User: The target is a bacterial polymerase nucleotidyl transferase domain-containing protein.

Target sequence: MDSRADIIEQLKIFRKNLEKRIHVDRVIFFGSRVSGGPGGDSDIDLIVVSEDFAGKRFRHRPLGFYDYWTLEYPVDFLCYTTEEFDKLKDQVTIVRNAVDTGVEIS

Starting antibody Fv, with each chain numbered sequentially: VH: QVQLRESGPGLVKPSQTLSLTCTVSGDSVSSRGAHWNWIRQRPGRGLEWIGYIHYRGSTEYNPSLRSRIAISLETAKNQLSLRLSSVSAADTAIYYCARASRLRYGEINYLAIDFWGQGTLVTVSS VL: DIQMTQSPSSLSASVGDRVTITCRASHNVSIDLNWYQQKPGKAPKLLIYAASALHSGVPSRFSGSGSRTDFTLTISSLQPEDFAAYYCQQAFSSTLTFGQGTRLEIK

A model of the two together, with the target as the first chain:
Amino acid sequence: MDSRADIIEQLKIFRKNLEKRIHVDRVIFFGSRVSGGPGGDSDIDLIVVSEDFAGKRFRHRPLGFYDYWTLEYPVDFLCYTTEEFDKLKDQVTIVRNAVDTGVEIS
Amino acid sequence: QVQLRESGPGLVKPSQTLSLTCTVSGDSVSSRGAHWNWIRQRPGRGLEWIGYIHYRGSTEYNPSLRSRIAISLETAKNQLSLRLSSVSAADTAIYYCARASRLRYGEINYLAIDFWGQGTLVTVSS
Amino acid sequence: DIQMTQSPSSLSASVGDRVTITCRASHNVSIDLNWYQQKPGKAPKLLIYAASALHSGVPSRFSGSGSRTDFTLTISSLQPEDFAAYYCQQAFSSTLTFGQGTRLEIK
């Protein structure tokens, strides 16, 4: 079982790999693994922000991401364009909560 | 149109630091998506990747050399640099700088090294 | 960490021959596999990316195939200018790795 710091280091590698395929504005790690002790069914929750998602259906945006997923945890990707992210972070949304409580992966 | 040119001393003494500069023309080192690479080739040997620096400044290095490598960008001069510390004869090689770009295939881009400098020979000798 | 092993290390062939060079990765690299050509005294140049995509300006006699761990570069009808070293390179890992190279000699 990896510590939170170990997970963050692995997510930094994942971001570097994504930058080989798309222009990445932000990656935000959020959810139960950030804010509290993980439960028995704890996924890694990630927001990925990229202008390259424009014109793609929401569920098709993480196409190819799982090729780079080497962590031994399930992952949920929430992929937004920069414009979508900017709007949602200012409203009462899961995105605003992730910005408020999550960890930026740089 | 994109051209890269390596420069630096051709001879370095053991235990010193090898310093190379790559001057980029026809492109900006800040170009979106660019990964600026150093690759070397020892005499009679194959290509060995040293590391890259992403256009936003993050780096990744060959694990076997990581403790001795520093790659940086000098955006005002449109240059990238390589410093390799504590050199020995094993570091004698032709050093290339190169740009890797995200090339489209289907709906996904893939990283490939599509522009190479001419290379510069660095000899490490007493 | 991903080792790339090319086969053969060298070969000789005649003009017009079909030539096949293989590359094996120690770990799954998806299709993040590139091929480069290096002529004597020159810098390498990109031939193929994404395992099978032909780079701009590369003659159609060059082709690539494979995925995951096993990859092939094929020259369908060898030309005199194809005398060179050939390298595969994975771009899947956070670090990049070249194969050891294959030297192709033209008879």

All structures and outcomes here come from computational prediction, not measurement.

What happens with VL serine 30 to glycine, alanine 91 to glutamate and phenylalanine 92 to tyrosine?

Expert: Predicted affinity is much lower than for the starting design, which remains the reference. Originally, VL Ser30 hydrogen-bonds to target Asp67, the backbones of VL Ala91 and Phe92 bind target Lys20, and Phe92 rests against target Asp67 and Tyr68. The mutant has no reliable pose, so the cause is unclear.

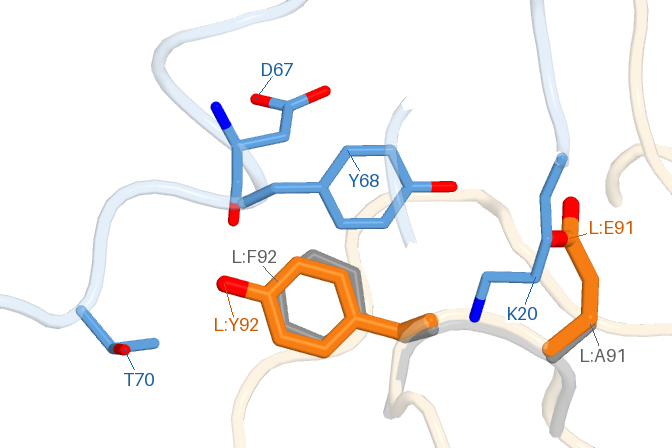
VL phenylalanine 92 to tyrosine and alanine 91 to glutamate on the reference pose near target Lys20, Asp67 and Tyr68, with old side chains gray, new ones orange and target residues blue. In every panel, a dashed line is a polar contact in that particular model; the text goes by what most predictions agree on, which may be fewer bonds.

User: What about VH glutamate 107 to tyrosine with VL aspartate 32 to tyrosine?

Expert: This mutant comes out behind in the prediction. VL Asp32 normally forms a salt bridge with target Arg21 and a hydrogen bond with Tyr68, while VH Glu107 grazes target Lys56 and Leu63. The antibody now docks differently, with VL Tyr32 at target Arg4 and Val34, and VH Tyr107 on target Pro38. Losing the charge pair may destabilize the original pose.

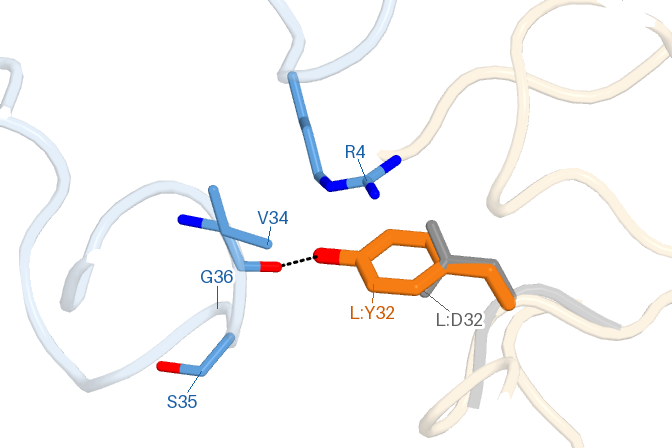
VL aspartate 32 to tyrosine near target Arg4 and Val34, with the old binder overlaid on the new pose.

User: And VH arginine 102 to lysine and tyrosine 110 to phenylalanine, plus VL phenylalanine 92 to valine?

Expert: These changes are predicted to weaken binding greatly, and no dependable pose emerges. In the reference, VH Arg102 lies along target Lys20 to His23, pairs with Glu19 and hydrogen-bonds to the Glu19 and Ile22 backbones. Lysine keeps the charge but lacks arginine's branched set of donors. VH Tyr110 only brushes the target, whereas valine removes the VL ring against target Tyr68.

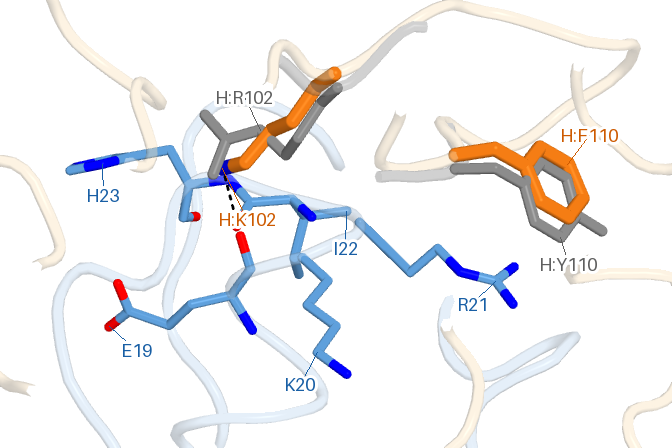
VH arginine 102 to lysine and tyrosine 110 to phenylalanine beside target Glu19 to His23.

User: What if VH arginine 102 to lysine accompanies VL phenylalanine 92 to asparagine?

Expert: Predicted affinity is again far lower, without a trustworthy pose. VH Tyr110 is intact, so disturbing the arginine and the VL ring together is enough, though their shares cannot be separated.

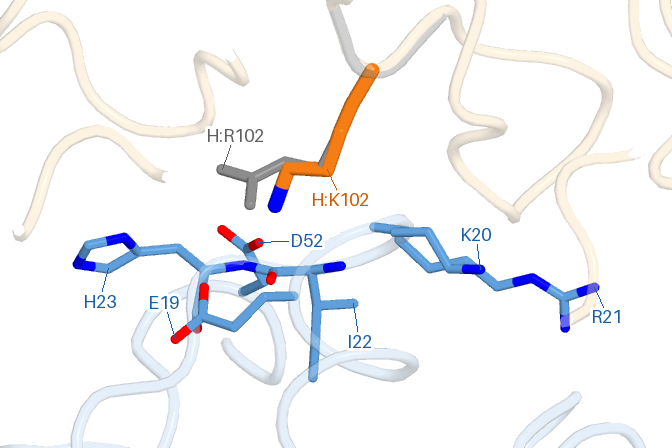
VH arginine 102 to lysine on the reference pose near target Glu19 and Ile22.

User: How about VH leucine 111 to isoleucine and VL serine 94 to alanine?

Expert: The pair is predicted to weaken binding. VH Leu111 sits against target Lys20, and the VL Ser94 backbone binds target Asn17. Alanine could keep that bond, while isoleucine's earlier branching might fit poorly, but the mutant's pose is too uncertain to tell.

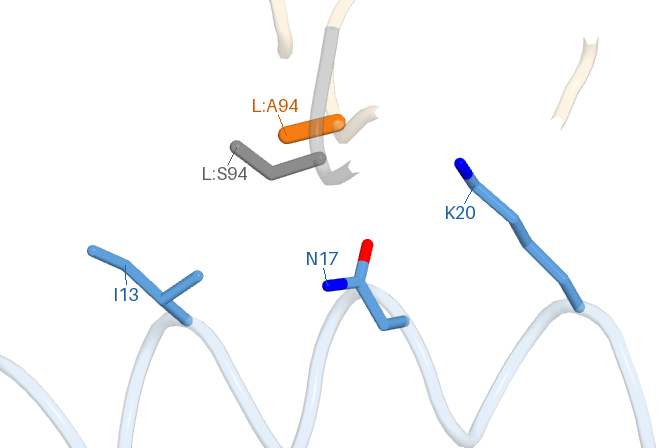
VL serine 94 to alanine near target Ile13, Asn17 and Lys20.

User: What about VH tyrosine 55 to isoleucine, with VL serine 93 to tryptophan and serine 94 to proline?

Expert: Predicted affinity is about unchanged, and the reference stays. VL Trp93 keeps the backbone bond to target Lys20, while Pro94, lacking an amide hydrogen, loses the one to Asn17. VH Ile55 gives up tyrosine's bond to target His23. VH Arg32 also loses its bonds to target His23 and Glu51, and VH His54 its bond to Glu19, suggesting these links are dispensable or offset.

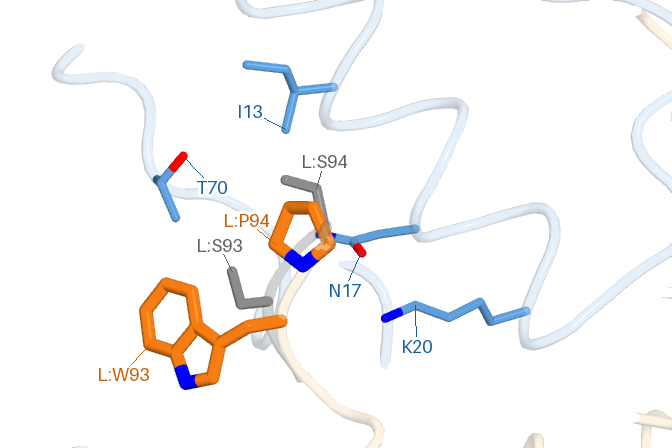
VL serine 94 to proline and serine 93 to tryptophan near target Asn17 and Lys20.

User: And VH asparagine 109 to leucine and tyrosine 110 to threonine, with VL phenylalanine 92 to threonine?

Expert: In the prediction, this falls far behind, with no settled pose. VH Asn109 hydrogen-bonds to the backbone of target Arg21, which leucine's side chain cannot do. Both threonines also replace aromatic rings, so several losses may combine.

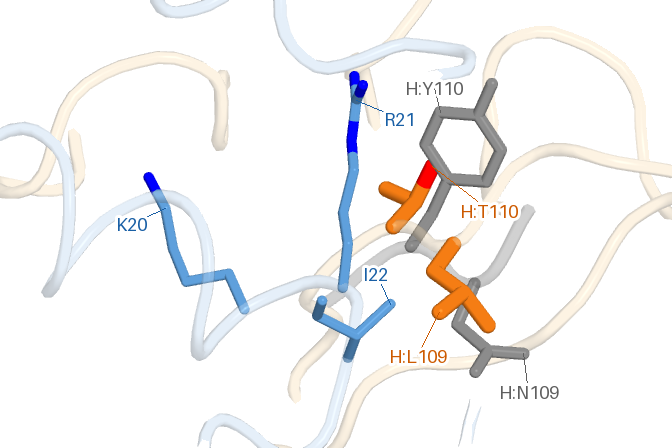
VH asparagine 109 to leucine and tyrosine 110 to threonine on the reference pose near target Arg21.

User: What do VH arginine 102 to phenylalanine and isoleucine 108 to arginine do?

Expert: They are predicted to weaken binding sharply, and the docking becomes unreliable. Phenylalanine cannot donate arginine's hydrogen bonds. VH Ile108 nestles against target Arg21 and Leu63, where another positive charge is plausibly unwelcome.

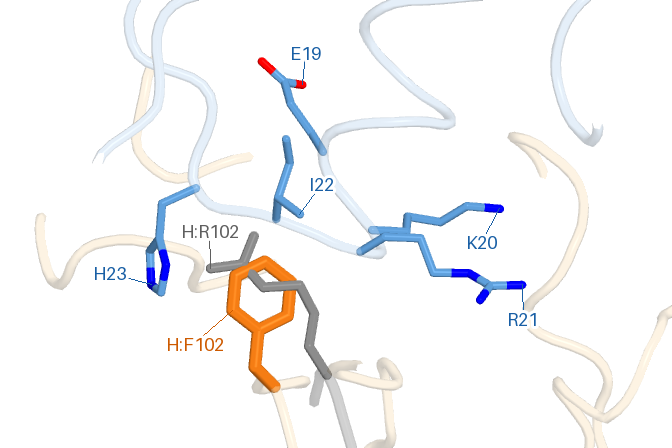
VH arginine 102 to phenylalanine beside target Glu19 to His23.

User: How about VH tyrosine 55 to aspartate with VL phenylalanine 92 to tyrosine?

Expert: Predicted affinity is higher, and this mutant becomes the reference. VL Tyr92 preserves phenylalanine's contacts and adds a hydrogen bond to the backbone of target Asp67, presumably through its hydroxyl. VH Asp55 loses the bond to target His23 and has no consistent partner. Elsewhere, VH His35 meets target Glu19, and the VH Asn109 backbone binds target Arg21. The hydroxyl is a plausible contributor, though not isolated, and the first mutant's drop now seems attributable to its other changes.

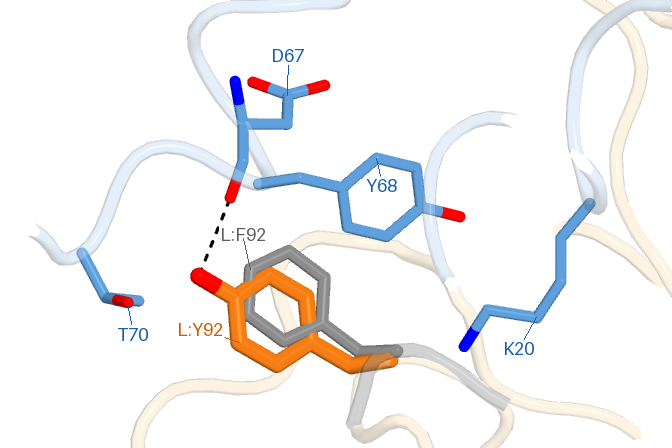
VL phenylalanine 92 to tyrosine near target Lys20, Asp67 and Tyr68.

User: From there, what about VH isoleucine 108 to asparagine, with VL aspartate 32 to tryptophan and tyrosine 92 to valine?

Expert: The prediction puts it behind the new reference. VL Trp32 spreads across target Lys20, Arg21, Asp67 and Tyr68 and hydrogen-bonds to Asp67, but sacrifices the Arg21 salt bridge. VL Val92 loses the bond to the Asp67 backbone, and VH Asn108 no longer reaches target Leu63. Added bulk apparently does not repay these losses.

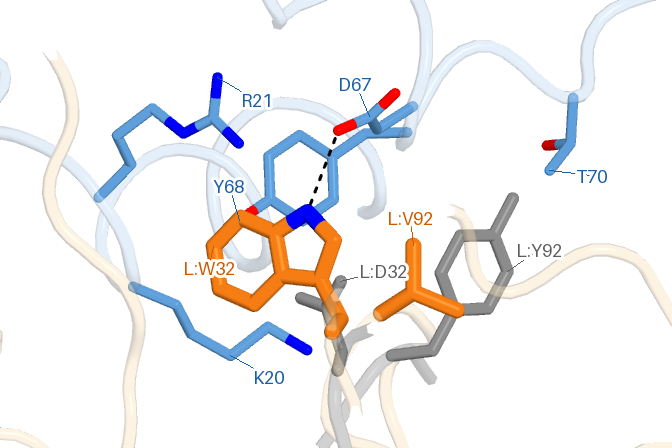
VL tyrosine 92 to valine and aspartate 32 to tryptophan near target Arg21, Asp67 and Tyr68.

User: And VH glutamate 60 to methionine, isoleucine 108 to valine and leucine 111 to glutamate?

Expert: Predicted affinity is lower, and the pose shifts. VH Glu111 leaves target Lys20 and takes over the salt bridge to Lys16 from position 60, whose methionine touches target Lys12 and Ser106. VH Val108 trades target Leu63 for Lys20. Relocating the negative charge may pull the antibody out of register.

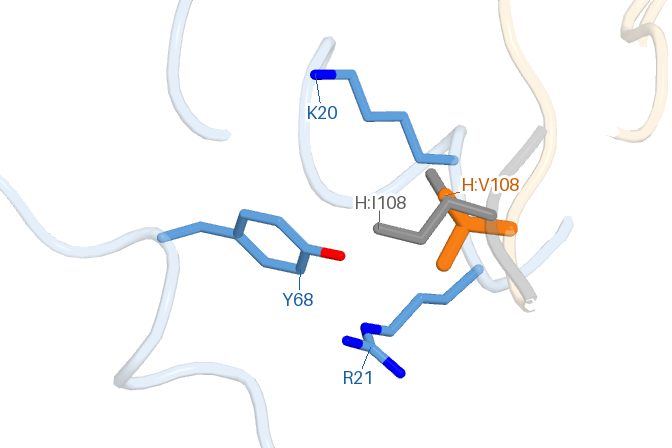
VH isoleucine 108 to valine near target Lys20 and Arg21, with the old binder overlaid on the new pose.

User: What if VH isoleucine 108 to valine comes with VL serine 93 to threonine?

Expert: That is predicted to weaken binding. VH Val108 still touches target Arg21 and Leu63, adding Gly64, and VL Thr93 keeps the backbone bond to target Lys20. VH Thr59 loses a backbone bond to target Lys16, but VH Glu107 gains one to Lys56. The contacts offer no clear explanation.

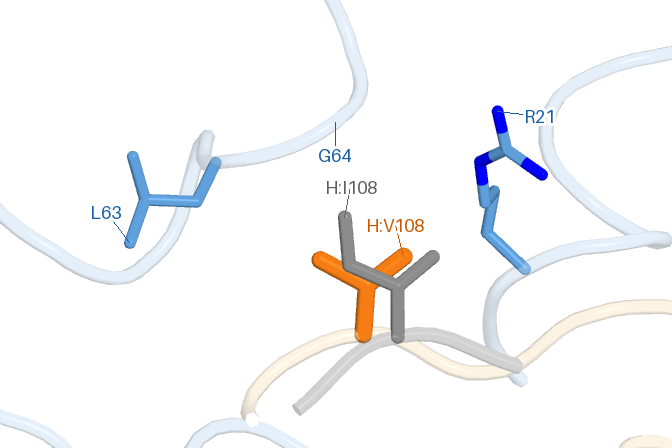
VH isoleucine 108 to valine near target Arg21, Leu63 and Gly64.

User: How do VH isoleucine 108 to leucine and asparagine 109 to leucine fare?

Expert: They come out behind in the prediction. VH Leu108 contacts target Leu63 and Gly64 but leaves Arg21. VH Leu109 touches Arg21 without asparagine's hydrogen bonds, and VH Arg56 loses its salt bridge to target Glu19. Nonpolar contact seems a poor substitute for bonding to the Arg21 backbone.

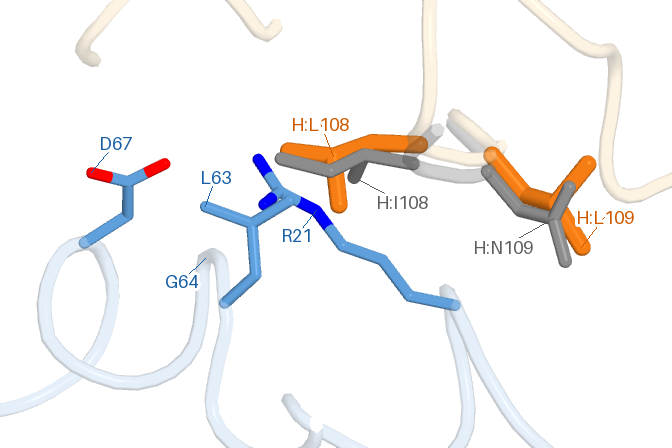
VH isoleucine 108 to leucine and asparagine 109 to leucine near target Arg21 and Leu63.

User: What about VH serine 58 to arginine, arginine 102 to phenylalanine and isoleucine 108 to valine?

Expert: Predicted affinity is far lower, with no credible pose. VH Ser58 skims target Lys16, so arginine there could be repelled, and phenylalanine again removes the donors that hold the target backbone.

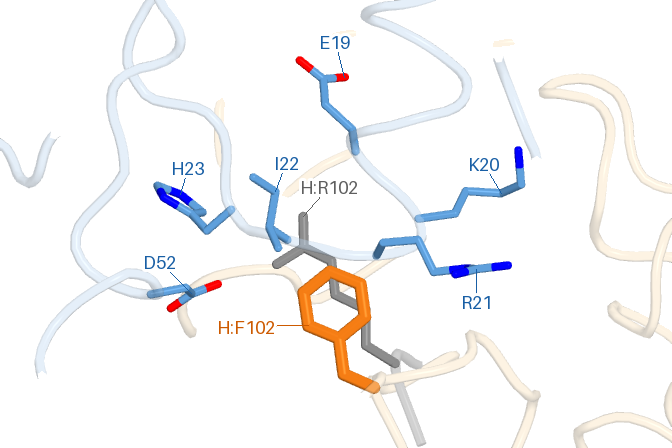
VH arginine 102 to phenylalanine near target Glu19, Ile22 and Asp52.

User: And VH arginine 102 to tryptophan and tyrosine 110 to arginine, with VL tyrosine 92 to histidine?

Expert: The prediction places this far behind, and the pose is unresolved. Tryptophan is unlikely to reproduce the VH Arg102 bonds, VH Arg110 puts positive charge where tyrosine touches target Arg21, and VL His92 lacks the hydroxyl. Any of these could contribute.

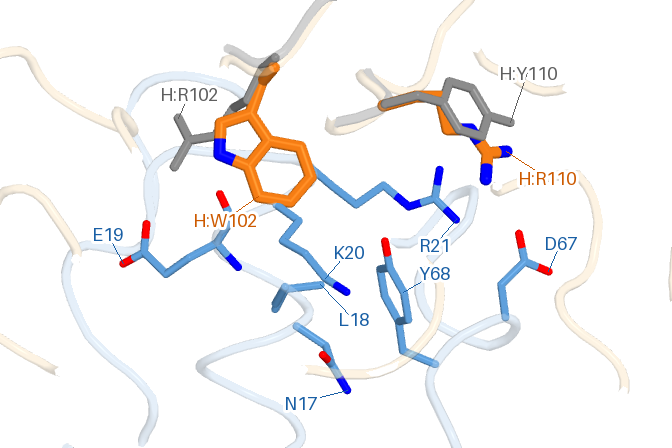
VH arginine 102 to tryptophan and tyrosine 110 to arginine on the reference pose near target Glu19 to Arg21.

User: How about VH histidine 54 to asparagine and arginine 56 to glutamine, with VL leucine 96 to phenylalanine?

Expert: These changes are predicted to strengthen binding greatly, making this the reference. VH Gln56 keeps the bond to the target Val24 backbone and rests on Glu19 and His23. It gives up arginine's salt bridge to Glu19 and hydrogen bond to His23, but escapes the like charge of target Arg15. VH Asn54 retains a hydrogen bond to Glu19 and VH Ser58 gains one, while VH Arg102 loses its salt bridge there. VL Phe96 reaches target Lys20, which leucine does not consistently touch. Less repulsion and fuller packing may both help, but no change is isolated.

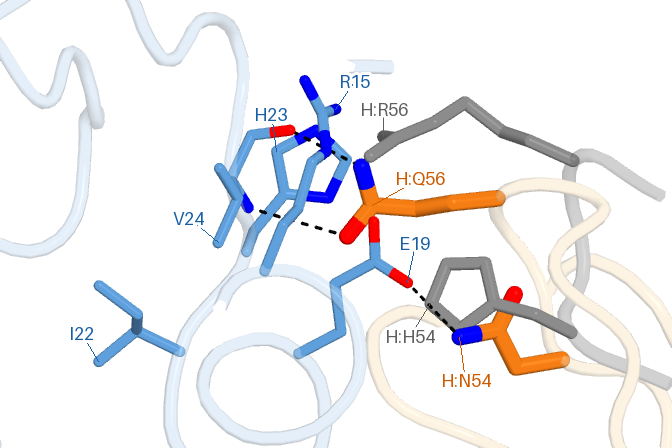
VH arginine 56 to glutamine and histidine 54 to asparagine near target Arg15, Glu19, His23 and Val24.

User: What about VH glutamate 60 to tyrosine, isoleucine 108 to leucine and asparagine 109 to glycine?

Expert: Predicted affinity is much lower, and no firm pose remains. The changes remove the charge paired with target Lys16 and the amide bonded to the Arg21 backbone, and reshape the side chain against Leu63. Glycine may also loosen the loop.

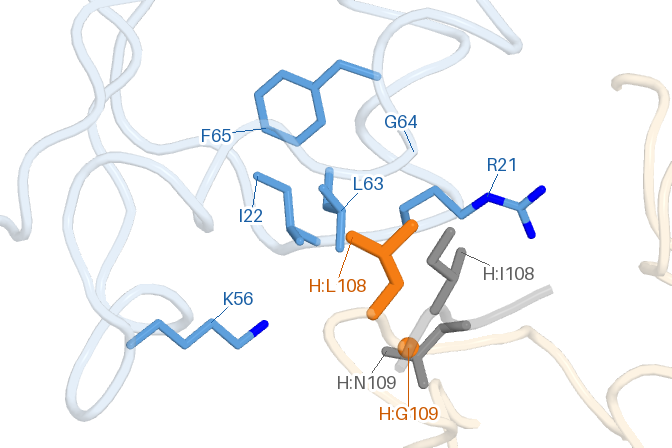
VH isoleucine 108 to leucine and asparagine 109 to glycine near target Arg21 and Leu63.

User: Which design is best overall, and what does this target want?

Expert: The best carries VH histidine 54 to asparagine, tyrosine 55 to aspartate and arginine 56 to glutamine, plus VL phenylalanine 92 to tyrosine and leucine 96 to phenylalanine. Its predicted affinity is far above the starting design's, and its modelled interface is moderately confident.

Its sequence: VH: QVQLRESGPGLVKPSQTLSLTCTVSGDSVSSRGAHWNWIRQRPGRGLEWIGYINDQGSTEYNPSLRSRIAISLETAKNQLSLRLSSVSAADTAIYYCARASRLRYGEINYLAIDFWGQGTLVTVSS VL: DIQMTQSPSSLSASVGDRVTITCRASHNVSIDLNWYQQKPGKAPKLLIYAASALHSGVPSRFSGSGSRTDFTLTISSLQPEDFAAYYCQQAYSSTFTFGQGTRLEIK

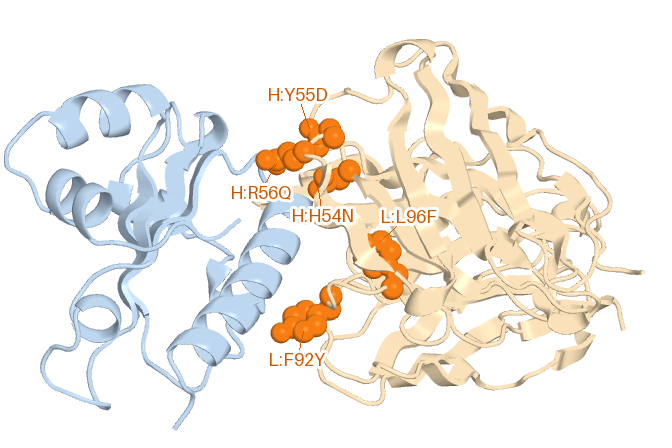
The whole final complex, with the target pale blue, the binder pale orange and side chains differing from the start as orange spheres.

The predictions favor a grip centered on target Glu19 to Ile22. VH Arg102 and Asn109 donate hydrogen bonds to that backbone, while the backbone of VL 91 to 93 holds target Lys20, flanked by hydrophobic VH Leu111 and VL Phe96. Acidic VH Glu60 and VL Asp32 complement target Lys16 and Arg21. VH Ile108 suits target Leu63, VL Tyr92 suits Asp67 and Tyr68, and neutral polar groups at VH 54, 56 and 58 suit Glu19 near Arg15. VH 55 appears tolerant.

Since changes always come in groups, individual roles are inferences. Still, the predictions argue against replacing VH Arg102, even with lysine, altering VH Ile108 or Asn109, removing those acidic partners, losing the ring at VL 92, or adding positive charge beside the target's lysines and arginines.